# Nanobody mutations against a glycosyltransferase family 2 protein

The target is a glycosyltransferase family 2 protein from Enterobacteriaceae.

Target sequence: MSETSLVSVYITTRNRPDMLDRALASLTKQTFRNFEVLICNDNSEAKYLSYYTNVIEKYNNSFNGLVYIVNENTMGACYSRNILIHQAKGEFVTGLDDDDYFFRKDLNFLFHLVS

Starting nanobody, numbered sequentially along the chain: QVQLQESGGGLVMTGGSLRLSCAVSGRTDSILAMAWFRQAPGKEREFVSGMNGLSGTTYSADSVKDRFTISRDKTKNTVYLQMNSLKPEDTAVYYCAADARITNRPQTAPSDYDYWGQGTQVTVSS

Here is the predicted structure of the unmutated complex.
């Protein structure tokens, strides 16, 4: 993986805006910077809407590219991941479903080897 | 579930001005990216001007950026395109488009937008 290759990081999320916030915060701390972030909110309950919007606003200018999509119906992690992969512009694609707490460690490994 | 309706098209002389309106209805509590596209006869639909849903930052195609301005009145749920110094080359059907995806990148392709109006004709005569 070349040091100049764009990496697309996908994140699927449902009903856990606090976990999305933690994942995005972790991404801001990466030493490798040539990545875009693609997020799919898989029809979270309405009570989370303002929280998700606030999280996206918080990080809007933190990344080279940021895309946030909200499914109108619950479609599951695999469907949500496929939507994001079709939007991806990176030469390499990686990421986490919303149940994965190892996101920060995994990205550091990949970005460290590339950088 | 987002509906867009353009108005304000018509016939105008070269050098004239026209303001297009796009009424936005349906689920308008979402943050929406908005854009205007146009399609001249025999040509592909092309980007004219856009507005980022989150930041409100505007951007325009080079051919119009000194003459056309996109704006939004959130209290009326209406997006405008102010077109000044019109030329015959601006003759086209103008479309309002919207997208519920939030991005920090410019959206300049028709595939970037899920919702479309029916279009309004603008004709610029010499």
């Amino acid at each position: 993986m070349s040091e100049t290759s764009l990496v697309s990081v996908y994140i699927t999320t449902r009903n856990r805006p606090d976990m999305l916030d933690r994942a995005l915060a972790s991404l801001t701390k990466q030493t490798f910077r040539n990545f875009e972030v693609l997020i799919c909110n898989d029809n979270s309950e309405a009570k989370y809407l303002s929280y998700y919007t606030n999280v996206i606003e918080k990080y809007n200018n933190s990344f080279n590219g940021l895309v946030y999509i909200v499914n109108e119906n619950t479609m599951g992690a695999c469907y949500s991941r496929n939507i994001l992969i079709h939007q991806a512009k990176g030469e390499f694609v990686t990421g986490l479903d919303d149940d994965d707490y190892f996101f920060r460690k995994d990205l550091n490994f990949l970005f460290h080897l590339v950088s | 579930q987002v509906q867009l309706q353009e108005s304000g098209g018509g016939l105008v002389m070269t050098g004239g001005s026209l303001r297009l309106s796009c009424a936005v209805s349906g689920r308008t509590d979402s943050i929406l990216a908005m854009a205007w596209f146009r399609q001249a006869p025999g040509k592909e639909r092309e980007f004219v001007s856009g507005m980022n849903g989150l930041s409100g930052t505007t951007y325009s195609a080079d051919s119009v950026k000194d003459r056309f301005t996109i704006s939004r009145d959130k209290t009326k749920n209406t997006v405008y395109l102010q077109m000044n110094s019109l030329k015959p080359e601006d003759t086209a059907v103008y479309y309002c488009a919207a997208d519920a995806r939030i991005t920090n990148r410019p959206q300049t392709a028709p595939s970037d937008y899920d919702y479309w109006g029916q279009g309004t004709q603008v004709t610029v005569s010499s």

Every structure and binding effect described here is a computational prediction, not a measurement.

## Round 1

With leucine in place of Ala33 and glycine in place of Arg105, the nanobody is predicted to bind far more weakly than the starting design, which remains the current lead. In CDR1, Ala33 has no stable target contact. In CDR3, Arg105 forms a salt bridge with target Glu36 and lies against Gly65 and the like-charged Lys89. Glycine removes that side chain, but the variant's pose is too uncertain to assign a cause.

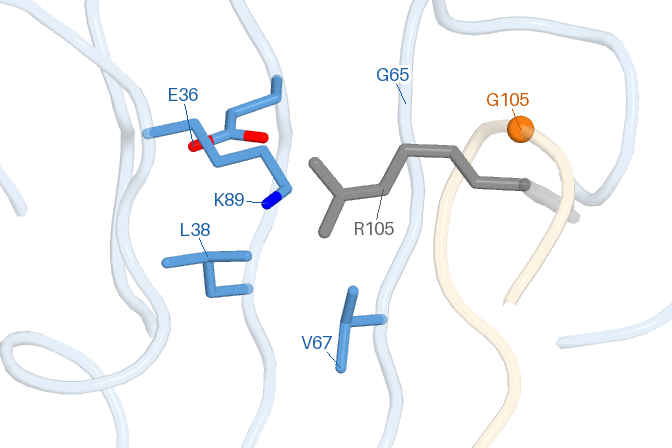
Glycine in place of Arg105, overlaid on the earlier pose near target Glu36, Gly65 and Lys89, with the old side chain gray, the new orange and target residues blue. These views use one predicted model apiece and draw its polar contacts as dashes; the text follows the consensus of the predictions, so the two can differ.

## Round 2

The variant with arginine in place of Ala100 and valine in place of Ile102 looks like a better binder in the model and becomes the current lead. Where alanine has no lasting contact, Arg100 rests on target Ile69 and hydrogen-bonds to Asn71 and, backbone to backbone, to Val70. Val102 keeps isoleucine's packing and backbone bond with target Tyr68. CDR3 plausibly gains by pairing with more of this strand, although binder Arg105 loses its salt bridge and the mutations are not tested separately.

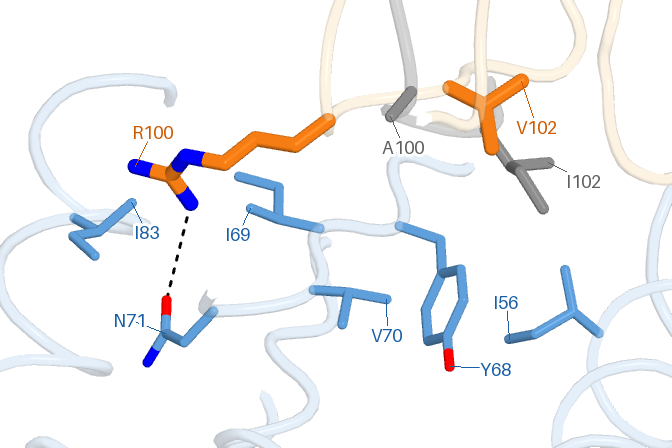
Arginine in place of Ala100 and valine in place of Ile102, beside target Tyr68, Ile69, Val70 and Asn71.

## Round 3

Phenylalanine in place of Leu32 brings a large predicted loss in complex formation. Both side chains sit against target Tyr68 and Val70, but binder Leu54 now loses Tyr68, and Arg100 loses its backbone pairing with Val70. The larger ring may displace the neighboring loops.

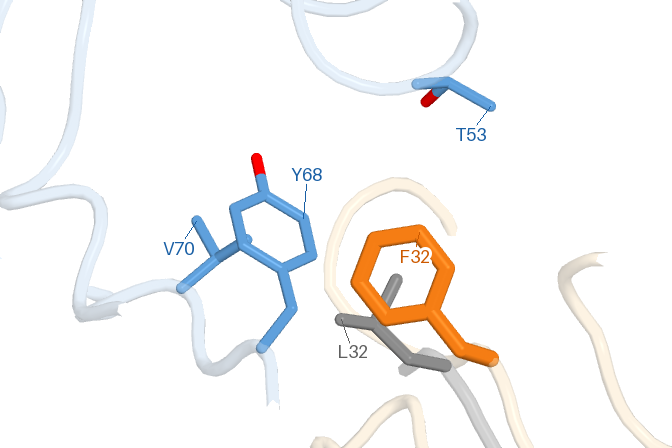
Phenylalanine in place of Leu32, near target Tyr68 and Val70.

## Round 4

Consider isoleucine in place of Ser30. Predicted affinity rises, making this the current lead. Serine only grazes target Glu72, whereas isoleucine packs against both Val70 and Glu72. The branched hydrocarbon probably lets CDR1 cover nonpolar surface that serine leaves exposed.

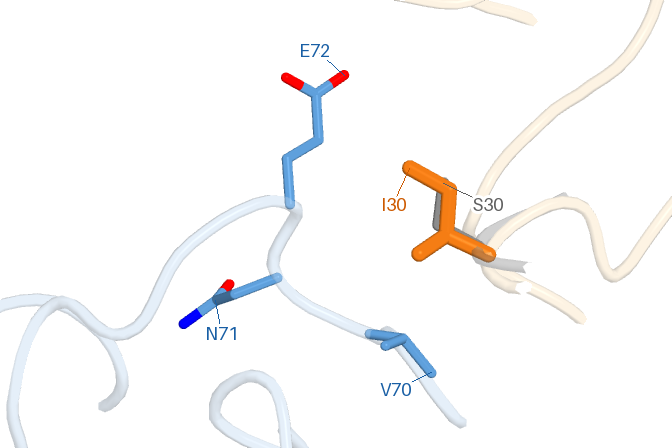
Isoleucine in place of Ser30, near target Val70 and Glu72.

## Round 5

Tyrosine in place of Arg100, phenylalanine in place of Asn104 and isoleucine in place of Tyr115 make the nanobody bind far worse in the prediction. Tyr100 touches target Ile69 but lacks arginine's bonds to Val70. Phe104 packs against target Ile56, Asn60 and Leu66, giving up asparagine's hydrogen bonds to the backbone of Asn60, Phe63 and Leu66. Ile115 loses the bond to target Glu72. Any of these polar losses could contribute.

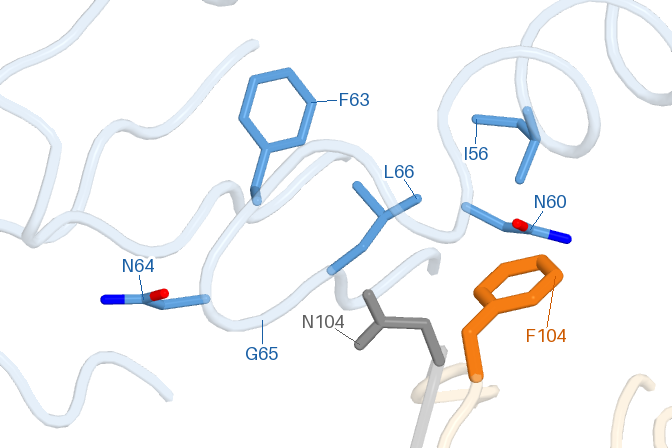
Phenylalanine in place of Asn104, near target Ile56, Asn60, Phe63 and Leu66.

## Round 6

For the variant with leucine in place of Pro110, computed binding is on par with the current lead, which stays unchanged. Neither residue makes sustained target contact from this part of CDR3, consistent with a tolerant position.

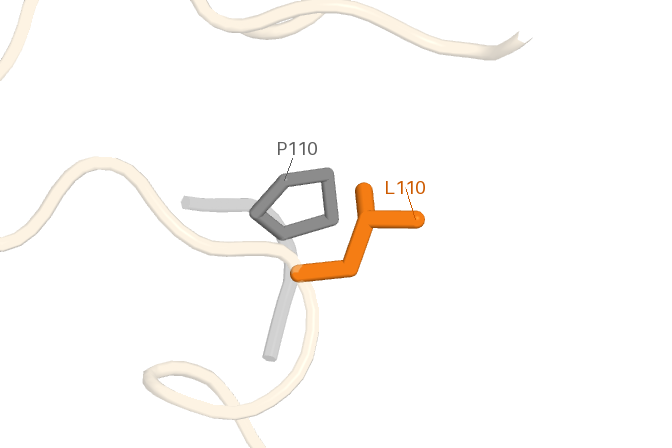
Leucine in place of Pro110, with no target residue close enough to draw.

## Round 7

With alanine in place of Asp99 and asparagine in place of Asp114, the nanobody is a stronger predicted hit and becomes the current lead. Neither CDR3 position holds a target contact before or after, though binder Thr103 regains a hydrogen bond to the backbone of target Leu66. Removing two negative charges might alter loop shape or ease repulsion from acidic target residues, but direct contacts do not explain the gain.

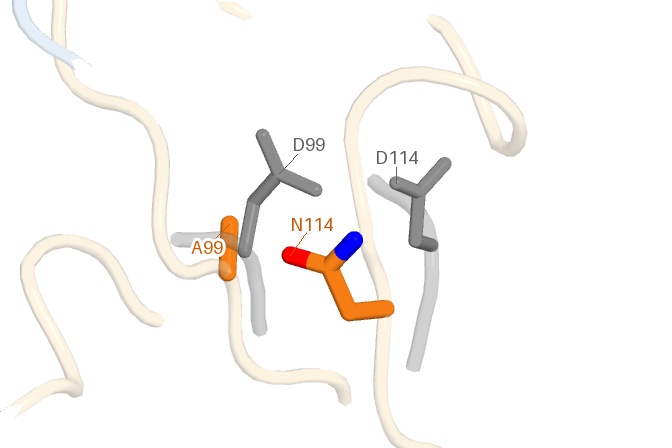
Alanine in place of Asp99 and asparagine in place of Asp114, with no target residue in drawing range.

## Round 8

The variant with aspartate in place of both Arg27 and Leu54, and tyrosine in place of Val102, is modelled as a worse binder than the current lead. Asp27 loses arginine's bond to the backbone of target Glu72. In CDR2, Asp54 trades packing on target Ile56 for a probably repulsive approach to Glu57. Tyr102 retains target Tyr68 and adds Ile56 packing and an Asn60 hydrogen bond, so its own effect could be masked.

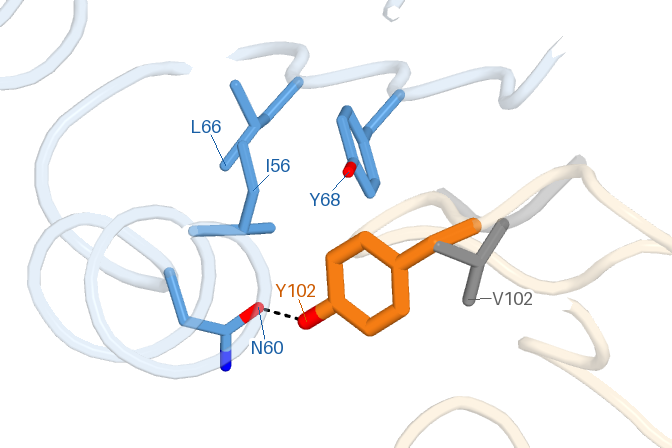
Tyrosine in place of Val102, near target Ile56, Asn60 and Tyr68.

## Round 9

Asparagine in place of Asp29, leucine in place of Arg101 and alanine in place of Val102 give a predicted loss in binding. Position 29 still touches target Leu49. Leu101 keeps target Val67 and Ile69 but loses arginine's packing and hydrogen bond with Gln87. Ala102 keeps the backbone bond to target Tyr68 without packing against it. These shorter side chains plausibly cost more than binder Arg105 recovers by restoring its salt bridge.

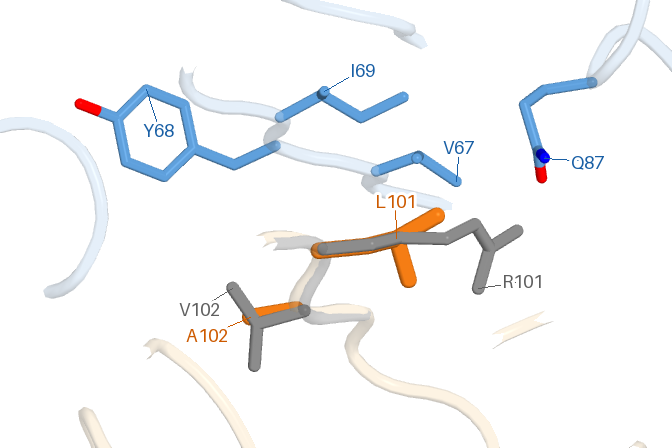
Leucine in place of Arg101 and alanine in place of Val102, beside target Val67, Tyr68, Ile69 and Gln87.

## Round 10

Consider phenylalanine in place of Leu54 with alanine in place of Arg100. Computed affinity falls far below that of the current lead. Phe54 extends leucine's contact with target Ile56 to Thr53, Glu57 and Tyr68. Ala100 keeps the backbone pairing with target Val70 but loses arginine's additional Val70 bond and its packing on Glu72. Binder Leu32 also leaves Val70. The wider helix contact evidently does not rescue this combination.

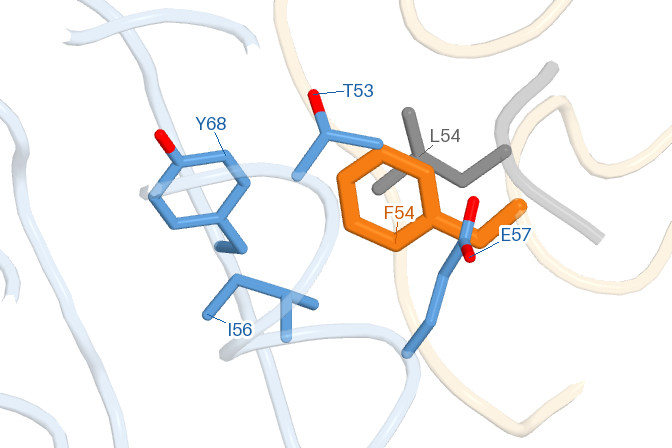
Phenylalanine in place of Leu54, near target Thr53, Ile56, Glu57 and Tyr68.

## Round 11

Histidine in place of Leu54 and threonine in place of Arg100 are predicted to make the nanobody bind much worse. His54 packs and hydrogen-bonds with target Thr53 but abandons Ile56. Thr100, like alanine, keeps only the backbone pairing with target Val70. This suggests that arginine's side chain matters, although position 54 again changes alongside it.

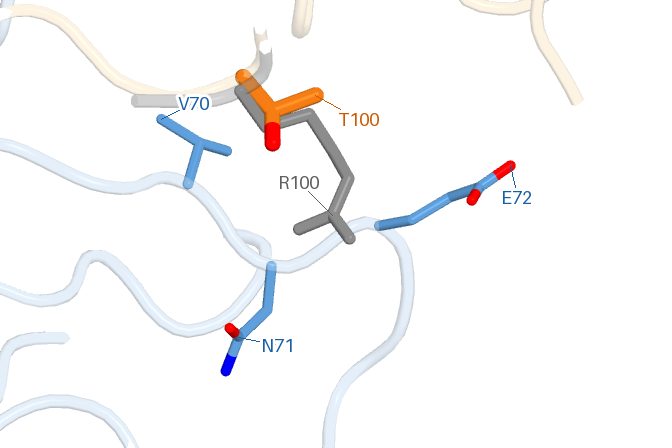
Threonine in place of Arg100, near target Val70, Asn71 and Glu72.

## Round 12

For the variant with lysine in place of both Arg100 and Asn104, modelled binding is far weaker than that of the current lead. Lys100 preserves the charge but keeps only the backbone pairing with target Val70. Lys104 merely brushes the target loop where asparagine bonds to the backbone of Asn60, Phe63 and Leu66. Hydrogen-bond geometry may matter more than charge at these sites.

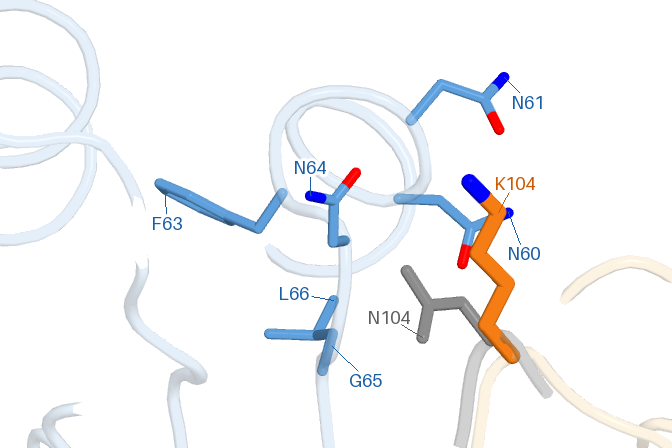
Lysine in place of Asn104, near target Asn60, Phe63, Asn64 and Leu66.

## Round 13

With isoleucine in place of Arg101 and phenylalanine in place of Tyr115, the nanobody is a weaker predicted hit. Ile101 retains target Ile69 but loses Val67 and Gln87. Phe115, lacking tyrosine's hydroxyl, cannot hydrogen-bond to target Glu72 and scarcely reaches it. Both mutations remove a polar link, and either could account for the decline.

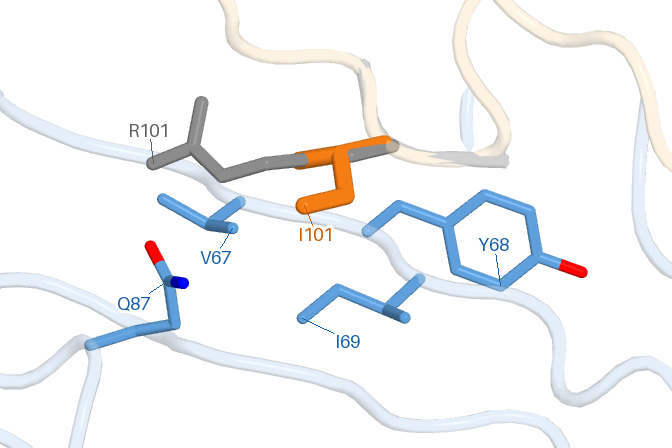
Isoleucine in place of Arg101, near target Val67, Ile69 and Gln87.

## Round 14

The variant with threonine in place of Arg100, tyrosine in place of Arg101 and aspartate in place of Asn104 looks like a far worse binder in the model. Thr100 retains just the backbone pairing with target Val70, and Tyr101 just the Ile69 contact. Asp104 holds target Gly65 and Leu66 but loses the bonds to Asn60 and Phe63, probably because a carboxylate cannot donate hydrogen bonds to backbone carbonyls as an amide can.

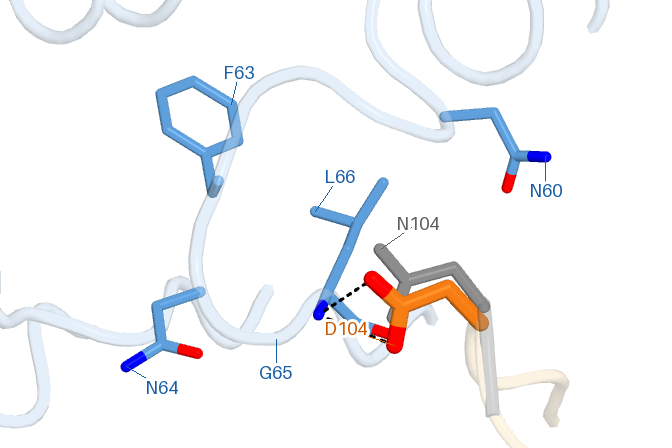
Aspartate in place of Asn104, near target Asn60, Phe63, Gly65 and Leu66.

## Round 15

Phenylalanine in place of Leu32, alanine in place of Arg100 and leucine in place of Thr108 cause a large predicted loss in complex formation. Phe32 still meets target Tyr68 and Val70, while Ala100 again gives up Glu72 and the additional Val70 bond. Position 108 has no stable contact either way. Phe32 is unfavorable alone in round 3, so the loss cannot simply be assigned to removing arginine.

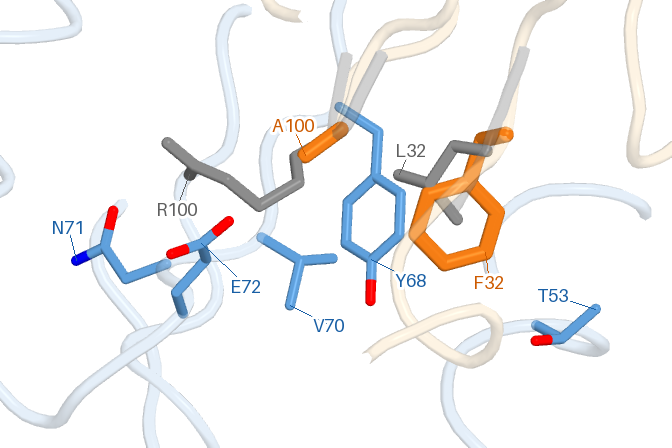
Alanine in place of Arg100 and phenylalanine in place of Leu32, near target Tyr68, Val70 and Glu72.

## Round 16

Consider isoleucine in place of Leu54, tyrosine in place of Arg105 and leucine in place of Pro110. Predicted affinity rises, and this becomes the current lead. Ile54 broadens the contact with target Ile56 to include Thr53, Glu57 and Tyr68. Tyr105 exchanges arginine's bond to the backbone of target Asn64 for packing on Gly65 and Val67. Leu110 remains out of contact and makes little difference alone in round 6. Added packing at 54, 105 or both is therefore the likelier explanation.

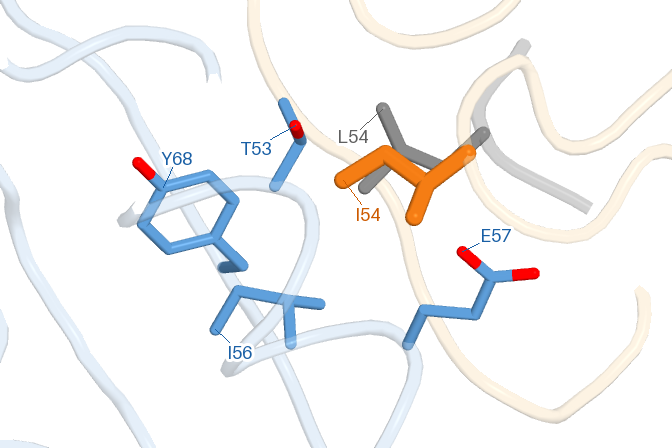
Isoleucine in place of Leu54, near target Thr53, Ile56, Glu57 and Tyr68.

## The resulting design

The round 16 design is the best overall, with a confidently modelled interface and far better predicted binding than the start. It carries forward Ile30, Ile54, Ala99, Arg100, Val102, Tyr105, Leu110 and Asn114.

Final sequence: QVQLQESGGGLVMTGGSLRLSCAVSGRTDIILAMAWFRQAPGKEREFVSGMNGISGTTYSADSVKDRFTISRDKTKNTVYLQMNSLKPEDTAVYYCAAARRVTNYPQTALSDYNYWGQGTQVTVSS

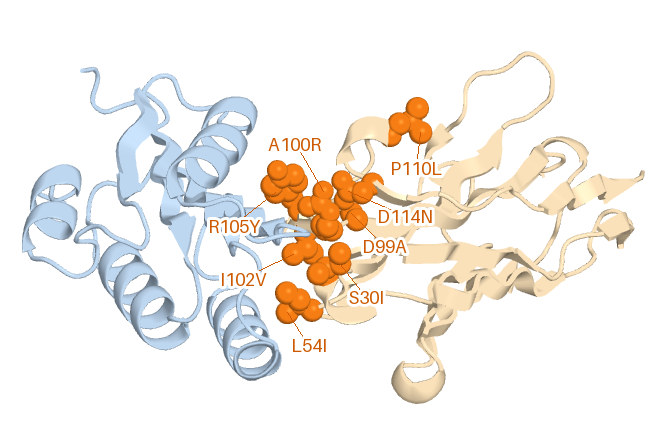
The whole final complex, with the target pale blue, the binder pale orange and side chains that differ from the start as orange spheres.

## What the predictions favor

The predictions favor a CDR3 running along the target strand from Gly65 to Val70, with binder positions 100, 102 and 104 pairing backbone to backbone with Val70, Tyr68 and Leu66. The preferred side chains are arginine at 100 for target Val70 and Glu72, arginine at 101 to reach Gln87, and asparagine at 104 for the backbone around Asn60 and Phe63. Replacements for these three appear only in combinations, all predicted to bind worse.

Around this core, the models favor aliphatic packing: binder Ile30 on target Val70 and Glu72, Leu32 and Val102 on Tyr68, and Ile54 on the helix around Ile56. Binder Tyr105 can cover target Gly65 and Val67, and Arg27 bonds to the Glu72 backbone. Neutral residues at binder positions 99 and 114 are favored as a pair.

The clearest thing to avoid is phenylalanine at binder position 32. With less certainty, the predictions also argue against an acid at 54 beside target Glu57, and against trading the hydrogen bonds of CDR3 for bulk or charge alone.